# Editing a minibinder against a Microgenomates nuclease-like protein

Our target is a nuclease-like protein from the Microgenomates group.

Target sequence, possibly a single domain: MATETIRIDKSTEKVVRIIDGDTFEINGGIKVRLIGIDTPEMKNRNMTIDCFALEAKQKLESLLVGKEVFLIKDVSETDKYGRLLRYAFLGDEMINDTLVKGGYAKISTFPPDVKFKDQLLVSERQARESNSGLWSTCE

Starting minibinder: SPEEYYEMVMNVFTKLYVKYMEKFKKTVKKYPSLTMKEKKRLYAAFNKEALKVLAALIEAGNLTKEEVKKKAEKALKKILKKMSKEAKKVAQ

This is the structural model for those sequences.
Amino acid sequence: MATETIRIDKSTEKVVRIIDGDTFEINGGIKVRLIGIDTPEMKNRNMTIDCFALEAKQKLESLLVGKEVFLIKDVSETDKYGRLLRYAFLGDEMINDTLVKGGYAKISTFPPDVKFKDQLLVSERQARESNSGLWSTCE
Amino acid sequence: SPEEYYEMVMNVFTKLYVKYMEKFKKTVKKYPSLTMKEKKRLYAAFNKEALKVLAALIEAGNLTKEEVKKKAEKALKKILKKMSKEAKKVAQ
Repeated sequence: MATETIRIDKSTEKVVRIIDGDTFEINGGIKVRLIGIDTPEMKNRNMTIDCFALEAKQKLESLLVGKEVFLIKDVSETDKYGRLLRYAFLGDEMINDTLVKGGYAKISTFPPDVKFKDQLLVSERQARESNSGLWSTCE
Repeated sequence: SPEEYYEMVMNVFTKLYVKYMEKFKKTVKKYPSLTMKEKKRLYAAFNKEALKVLAALIEAGNLTKEEVKKKAEKALKKILKKMSKEAKKVAQ
């Protein structure tokens, strides 16, 4: 109704580039870290790239590059690195959840930012049971 | 700049890597005798070989986008061929 329309119109942000599978950049050089999930790691300095890290980055890129996303804050504004802590939506689709459902991310819960913990837990269980993504690919 | 080179290589390689890993997964899935553990070891081996190619492309430091694309695809095709033979061998 009016609150959902206002939410969508009020706070959309254009995605400029993808940093890794759970981190992207919006206009102004501002980085967003997706709450409640953790994608396989890309450690540029050592060239240590975890299994499924490239796939997760590519997936987020295919979903978000050039798109405007609706960002929802939980309790925390930023992490210790200054990245915005957000859930990201395209319409009704929560991107954090899409990544977990596809096996591109594991859940990663850090209080107080737990608003969608139960939803993400269900999605991870489903991804594990169907051997999606990293669950069928990585040791 | 070195940062721009790194980003170009990562973007080009990632797209090609995902393409060739998906082709490899399709090949591996043709072998019903392979256990999930065996499949995961094959995927890990493919990934390890592919990351060596990535490291070499980054180390080169001076390749054009087209040179990176050509070298990456040539190397990934060789890895796909090699690893497909290995998957068949493991399945037997």

Every structure and binding outcome here comes from computation, and none has been measured.

## The first helix and its neighbors

We begin with M10F and F13V, both in the binder's first helix, and the calculation strongly disfavors them. In the starting design, our baseline, M10 grazes the target's M42, I49 and L54, while F13 rests against that same L54. The candidate has no reliable placement on the target, so we have no new contacts to inspect. Added bulk at 10 or lost bulk at 13 could be responsible.

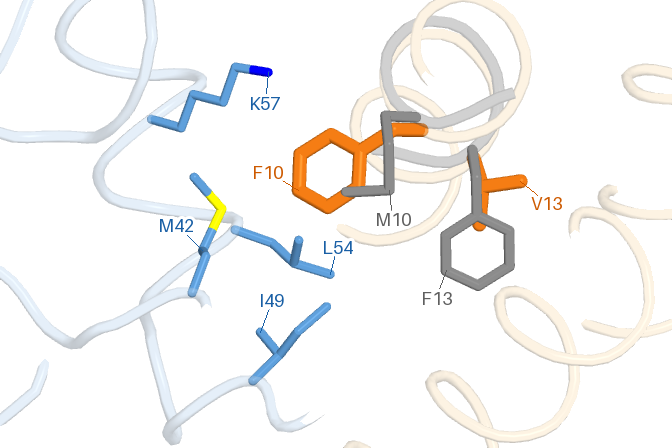
M10F and F13V near target M42, I49, L54 and K57, with old side chains in gray, new ones in orange and target residues in blue. Dashes in these pictures mark polar contacts in a single prediction; the text goes by what most predictions agree on, which may be fewer bonds.

Next, M10S with L51R is predicted to impair binding severely. The small, polar S10 only brushes target M42 and K57. On the second helix, R51 keeps the leucine's contact with target I49 and adds a hydrogen bond to its backbone, while binder K40 loses its bond to the backbone of target C138. Both edits put polar groups beside hydrophobic target residues, a plausible cost. We keep the baseline.

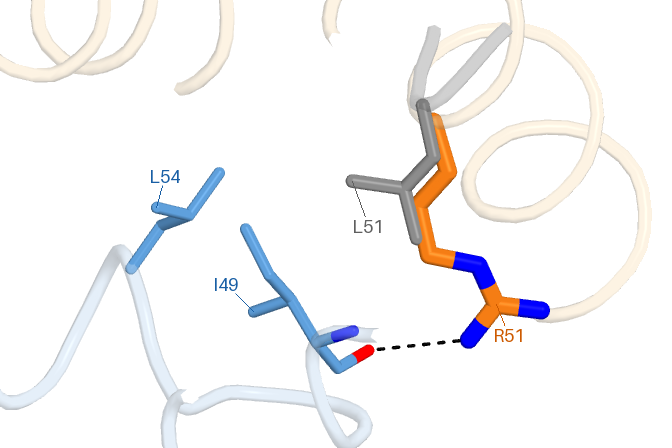
L51R beside target I49 and L54.

Pairing E7D with K25R gives a candidate that is less likely to bind, by the model. Binder position 7 is only marginally in touch with target R17, before and after. K25 lies against target T137 and hydrogen-bonds to it; arginine keeps the bond, gives up the packing and forms a salt bridge with target E55. That looks like a reasonable trade, and the contacts do not clearly explain the decline.

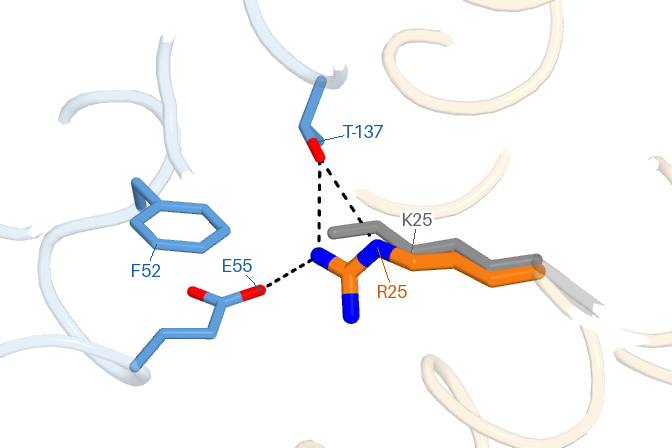
K25R with target F52, E55 and T137.

E7A with the same K25R is also disfavored by the calculation. A7 has no stable contact with the target, R25 again reaches target E55 and T137, and binder M36 comes away from target S136. These two candidates share both the arginine and the loss of the glutamate, so we cannot separate the causes. Neither is carried forward.

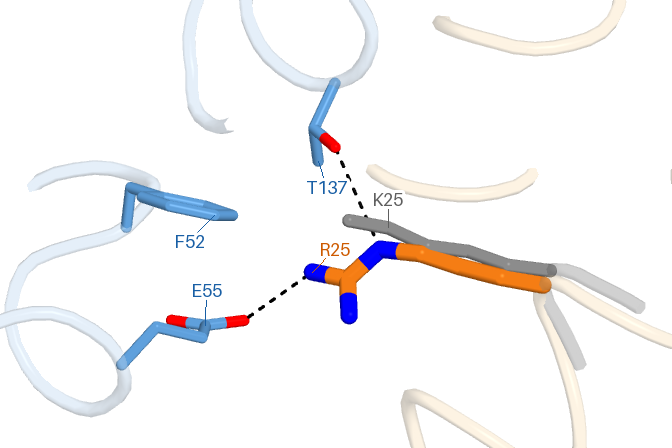
K25R, from the candidate containing E7A, with target F52, E55 and T137.

## The target's I49 loop and the helix beside it

Now take L16A with N47F, which is expected to enhance affinity. Binder position 16 makes no steady target contact in either form. On the second helix, N47 only skims target I49, whereas F47 lies across the loop residues I49, D50 and C51. Binder Y17 also gains a hydrogen bond to target E55. The ring covering the loop is the likelier explanation, although L16A could act indirectly. Both edits enter the baseline.

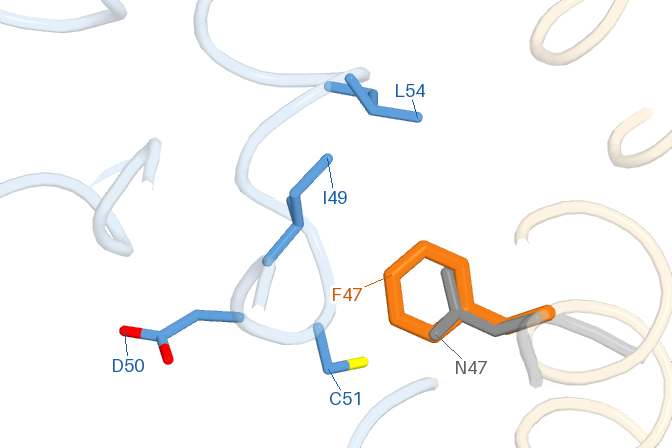
N47F against target I49, D50, C51 and L54.

With Y17F and K25R, predicted binding is essentially unchanged. F17, on the first helix, still packs against target L54 and E55, but without a hydroxyl it loses the hydrogen bond to E55. R25 bridges to that glutamate, and binder Y6 loses its bond to target N44. Perhaps one partner for E55 substitutes for another, or perhaps the ring matters more than its hydroxyl. The baseline stays.

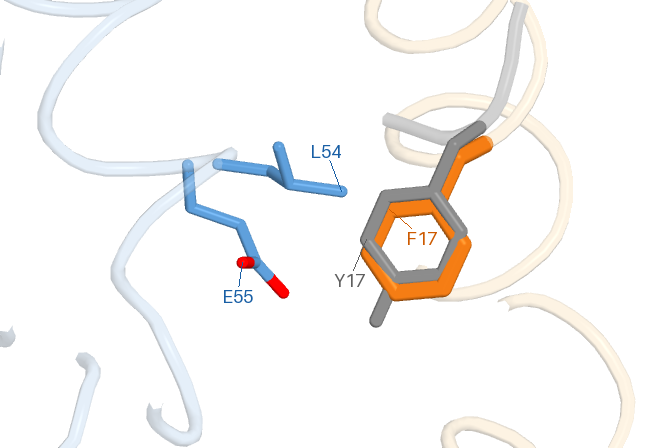
Y17F next to target L54 and E55.

R41P and I58G, both in the second helix, make little difference to the calculation. Binder position 41 hardly reaches target E139 either way, and glycine gives up I58's contact with target M47. Binder M10 settles against target M42, while Y6 leaves target N44. Proline and glycine usually destabilize helices, so the tolerance is surprising, and it suggests these positions contribute little to the modelled interface. We adopt neither.

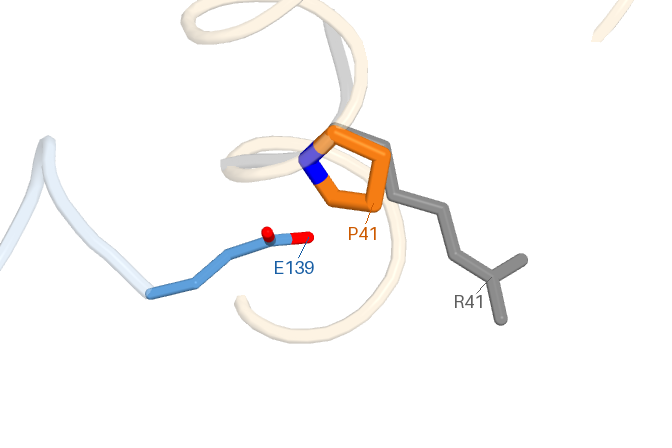
R41P near target E139.

Back on the first helix, N11R with T14V is predicted to impair binding. N11, which in this baseline only grazes target K57 and E61, becomes an arginine with a salt bridge to E61. V14 keeps the threonine's contact with target L54 and adds Q58. The visible loss is binder Y6's packing on target N44, but that also vanished in the previous candidate without a net penalty. The contacts leave this result unexplained, and we set the pair aside.

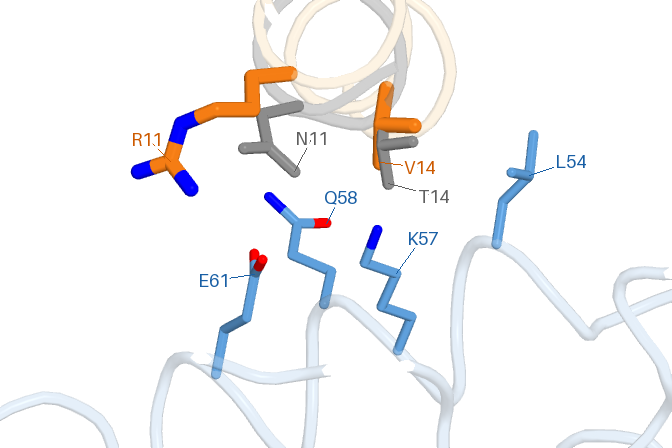
T14V and N11R facing target L54, K57, Q58 and E61.

F47Y together with L54F, both on the binder's second helix, is expected to reduce affinity. Y47 hydrogen-bonds to the backbone of target I49 and D50 and still covers D50 and C51, but no longer packs on I49. F54 meets target M47, as the leucine did. Binder M10 gains packing on target M42 and L54, and Y6 loses target N44. Trading a hydrophobic contact for backbone bonds may be a poor exchange, though F54 could contribute too. The baseline holds.

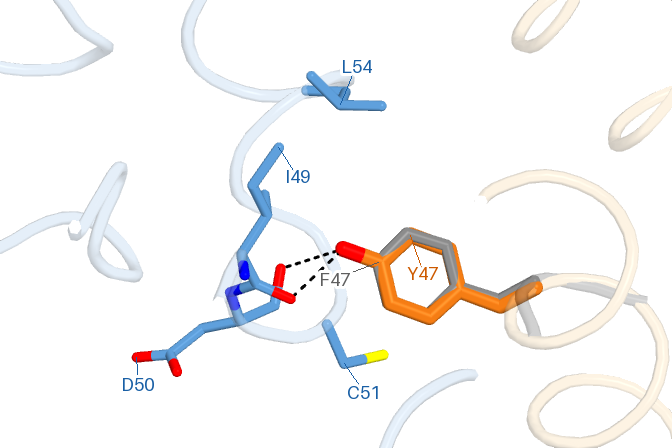
F47Y with target I49, D50, C51 and L54.

The candidate carrying Y6K and L51A is far less likely to bind, by the model. In the baseline, binder Y6 packs and hydrogen-bonds with target N44, and binder L51 sits on target I49. Neither replacement holds any steady target contact. Since Y6 has left N44 before with little net effect, I suspect the lost cover over I49, but the pair cannot prove it. We discard both edits.

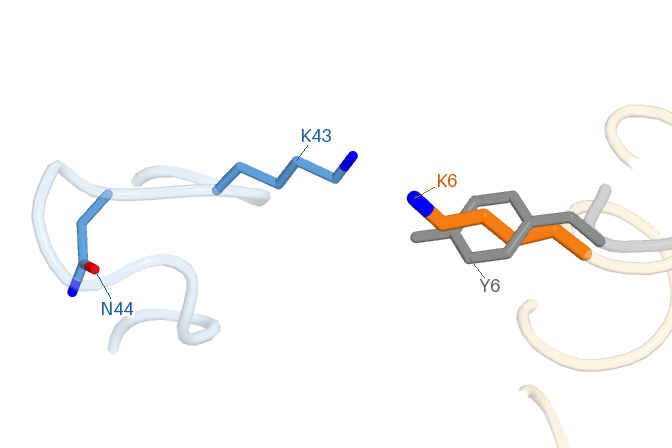
Y6K near target K43 and N44.

The calculation also strongly disfavors Y43W with F47K in the second helix. W43 rests on target T137, just as the tyrosine does. K47 hydrogen-bonds to the backbone of target I49 and D50, but the ring's packing across the loop is gone. Further off, binder Y17 loses target E55, and binder M36 loses target S136. Again, polar bonds seem a poor substitute for packing at 47, although the larger W43 may share the blame. The baseline is unchanged.

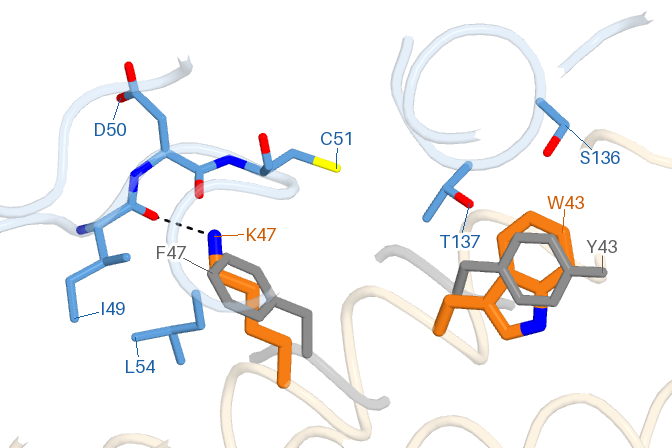
F47K and Y43W with target I49, D50, C51, L54, S136 and T137.

## Around the target's L54 and I49

T14I combined with L54V is predicted to improve binding. On the binder's first helix, T14 packs on target L54, and I14 extends that contact to K57 and Q58, whose side chains offer nonpolar carbon beneath their polar tips. On the second helix, V54 gives up the leucine's contact with target M47, and binder Y6 also loses its bond to target N44.

Broader packing by I14 is the natural reading, though neither edit is tested alone. The earlier valine at 14 reached less of this target helix and came paired with N11R. T14I and L54V both join the baseline.

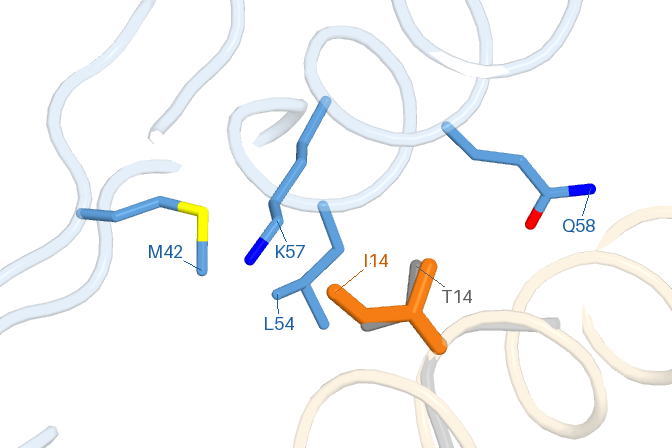
T14I against target M42, L54, K57 and Q58.

For E7D with A55F, expected affinity stays about level. In this baseline, binder E7 forms a salt bridge with R17 on a target strand, and the shorter aspartate preserves it. On the second helix, F55 reaches target I49 where alanine had no steady contact, and binder M10 gains packing on target M42 and I49. More contact does not automatically mean a better prediction, and we keep the baseline.

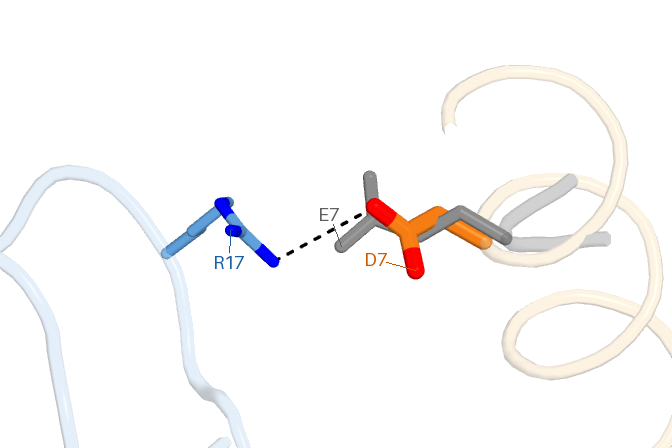
E7D opposite target R17.

F47M with I58V leaves the design about as likely to bind, by the model. M47 in the binder packs on target I49 and C51 but misses D50, and binder position 58 now has no steady contact with either side chain. Binder K40 picks up target T137, while Y17 loses target E55. Position 47 therefore seems not to require a ring, as long as a hydrophobic side chain covers I49 and C51. With no gain, F47 and I58 stay.

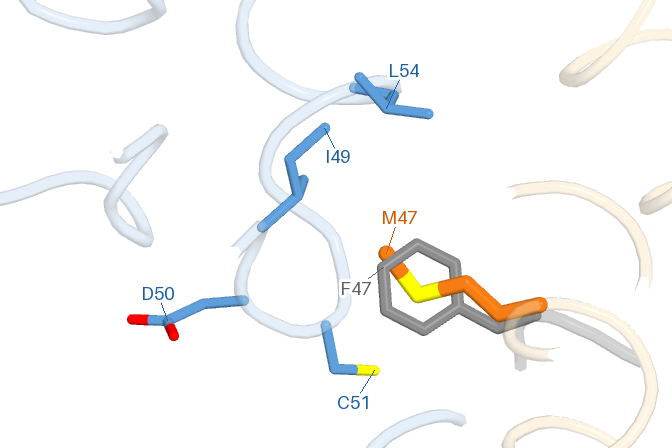
F47M along target I49, D50, C51 and L54.

Y17F with F47Y is disfavored by the calculation. Binder F17 keeps its packing on target L54 and E55 and loses the hydrogen bond. Y47 bonds to E55 and to the target backbone at D50, F52, A53 and L54, and packs on D50, C51, F52 and L54. Yet I49 drops out of its contacts, as it did with the earlier tyrosine. Because Y17F was tolerated in another pairing, suspicion falls on Y47, whose hydroxyl may be costly to bury. Neither edit is kept.

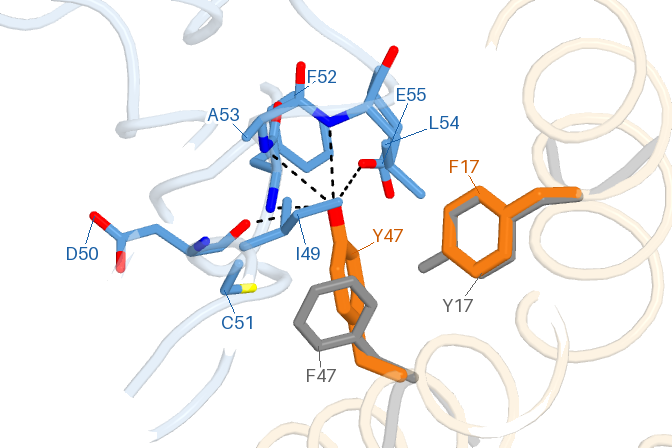
F47Y and Y17F with target I49, D50, C51, F52, A53, L54 and E55.

R41K and L51F are expected to reduce affinity sharply. Binder K41, like the arginine, is barely within reach of target E139. F51 keeps target I49 and adds target M47, and binder Y6 regains its bond to target N44. However, binder F47 loses its packing on target D50 and C51. Positions 47 and 51 are one helical turn apart, so the new ring may crowd its neighbor off the loop. We stay with the baseline.

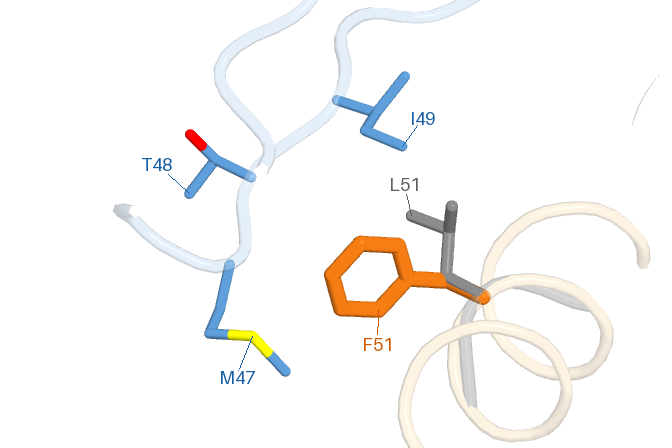
L51F beside target M47, T48 and I49.

Y17N with R41K is predicted to impair binding greatly. In the baseline, binder Y17 lies on target L54 and E55 and hydrogen-bonds to E55, while R41 is peripheral. The model cannot place this candidate with confidence, so its contacts are unknown. Asparagine lacks the broad surface shared by tyrosine and phenylalanine, making it the likelier cause. R41K appears in two large declines and cannot be cleared, though even proline was tolerated there. The baseline stands.

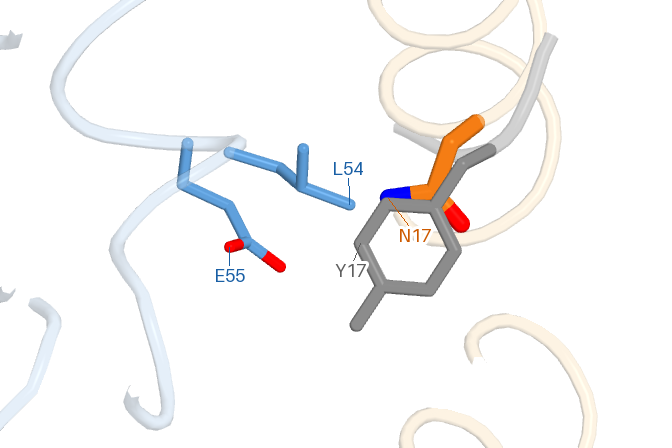
Y17N near target L54 and E55.

## The interface as a whole

The best design carries T14I, L16A, N47F and L54V. The calculation strongly favors it over the start, and its interface is predicted with confidence.

Final sequence: SPEEYYEMVMNVFIKAYVKYMEKFKKTVKKYPSLTMKEKKRLYAAFFKEALKVVAALIEAGNLTKEEVKKKAEKALKKILKKMSKEAKKVAQ

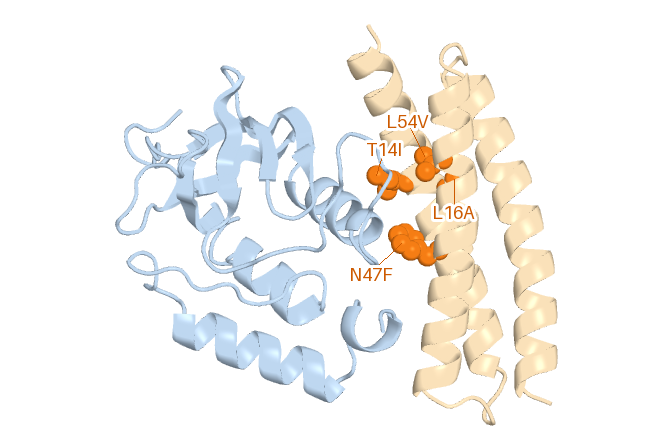
The final complex, with the target in pale blue, the binder in pale orange and side chains that differ from the start as orange spheres.

So what does this target want? With the caution that every edit came in a pair, the predictions favor hydrophobic cover over its I49 loop and the helix bearing its L54. For the loop, that means phenylalanine or methionine at binder position 47 and leucine at 51. For the helix, it means isoleucine at 14 and an aromatic ring at 17, with V18 alongside on target E55 and Q58.

Around that core, the favored design keeps an acidic residue at 7, facing target R17. Binder K25 and Y43 meet target T137, M36 meets S136, and K40 hydrogen-bonds to the backbone of W135 and C138. V18, M36 and K40 were never edited, so their preferences are untested.

The predictions argue against tyrosine or lysine at 47, asparagine at 17, and arginine, alanine or phenylalanine at 51. They also counsel keeping M10, since both candidates that replaced it fell sharply. Above all, they favor keeping well-fitted hydrophobic packing over trading it for extra hydrogen bonds or salt bridges.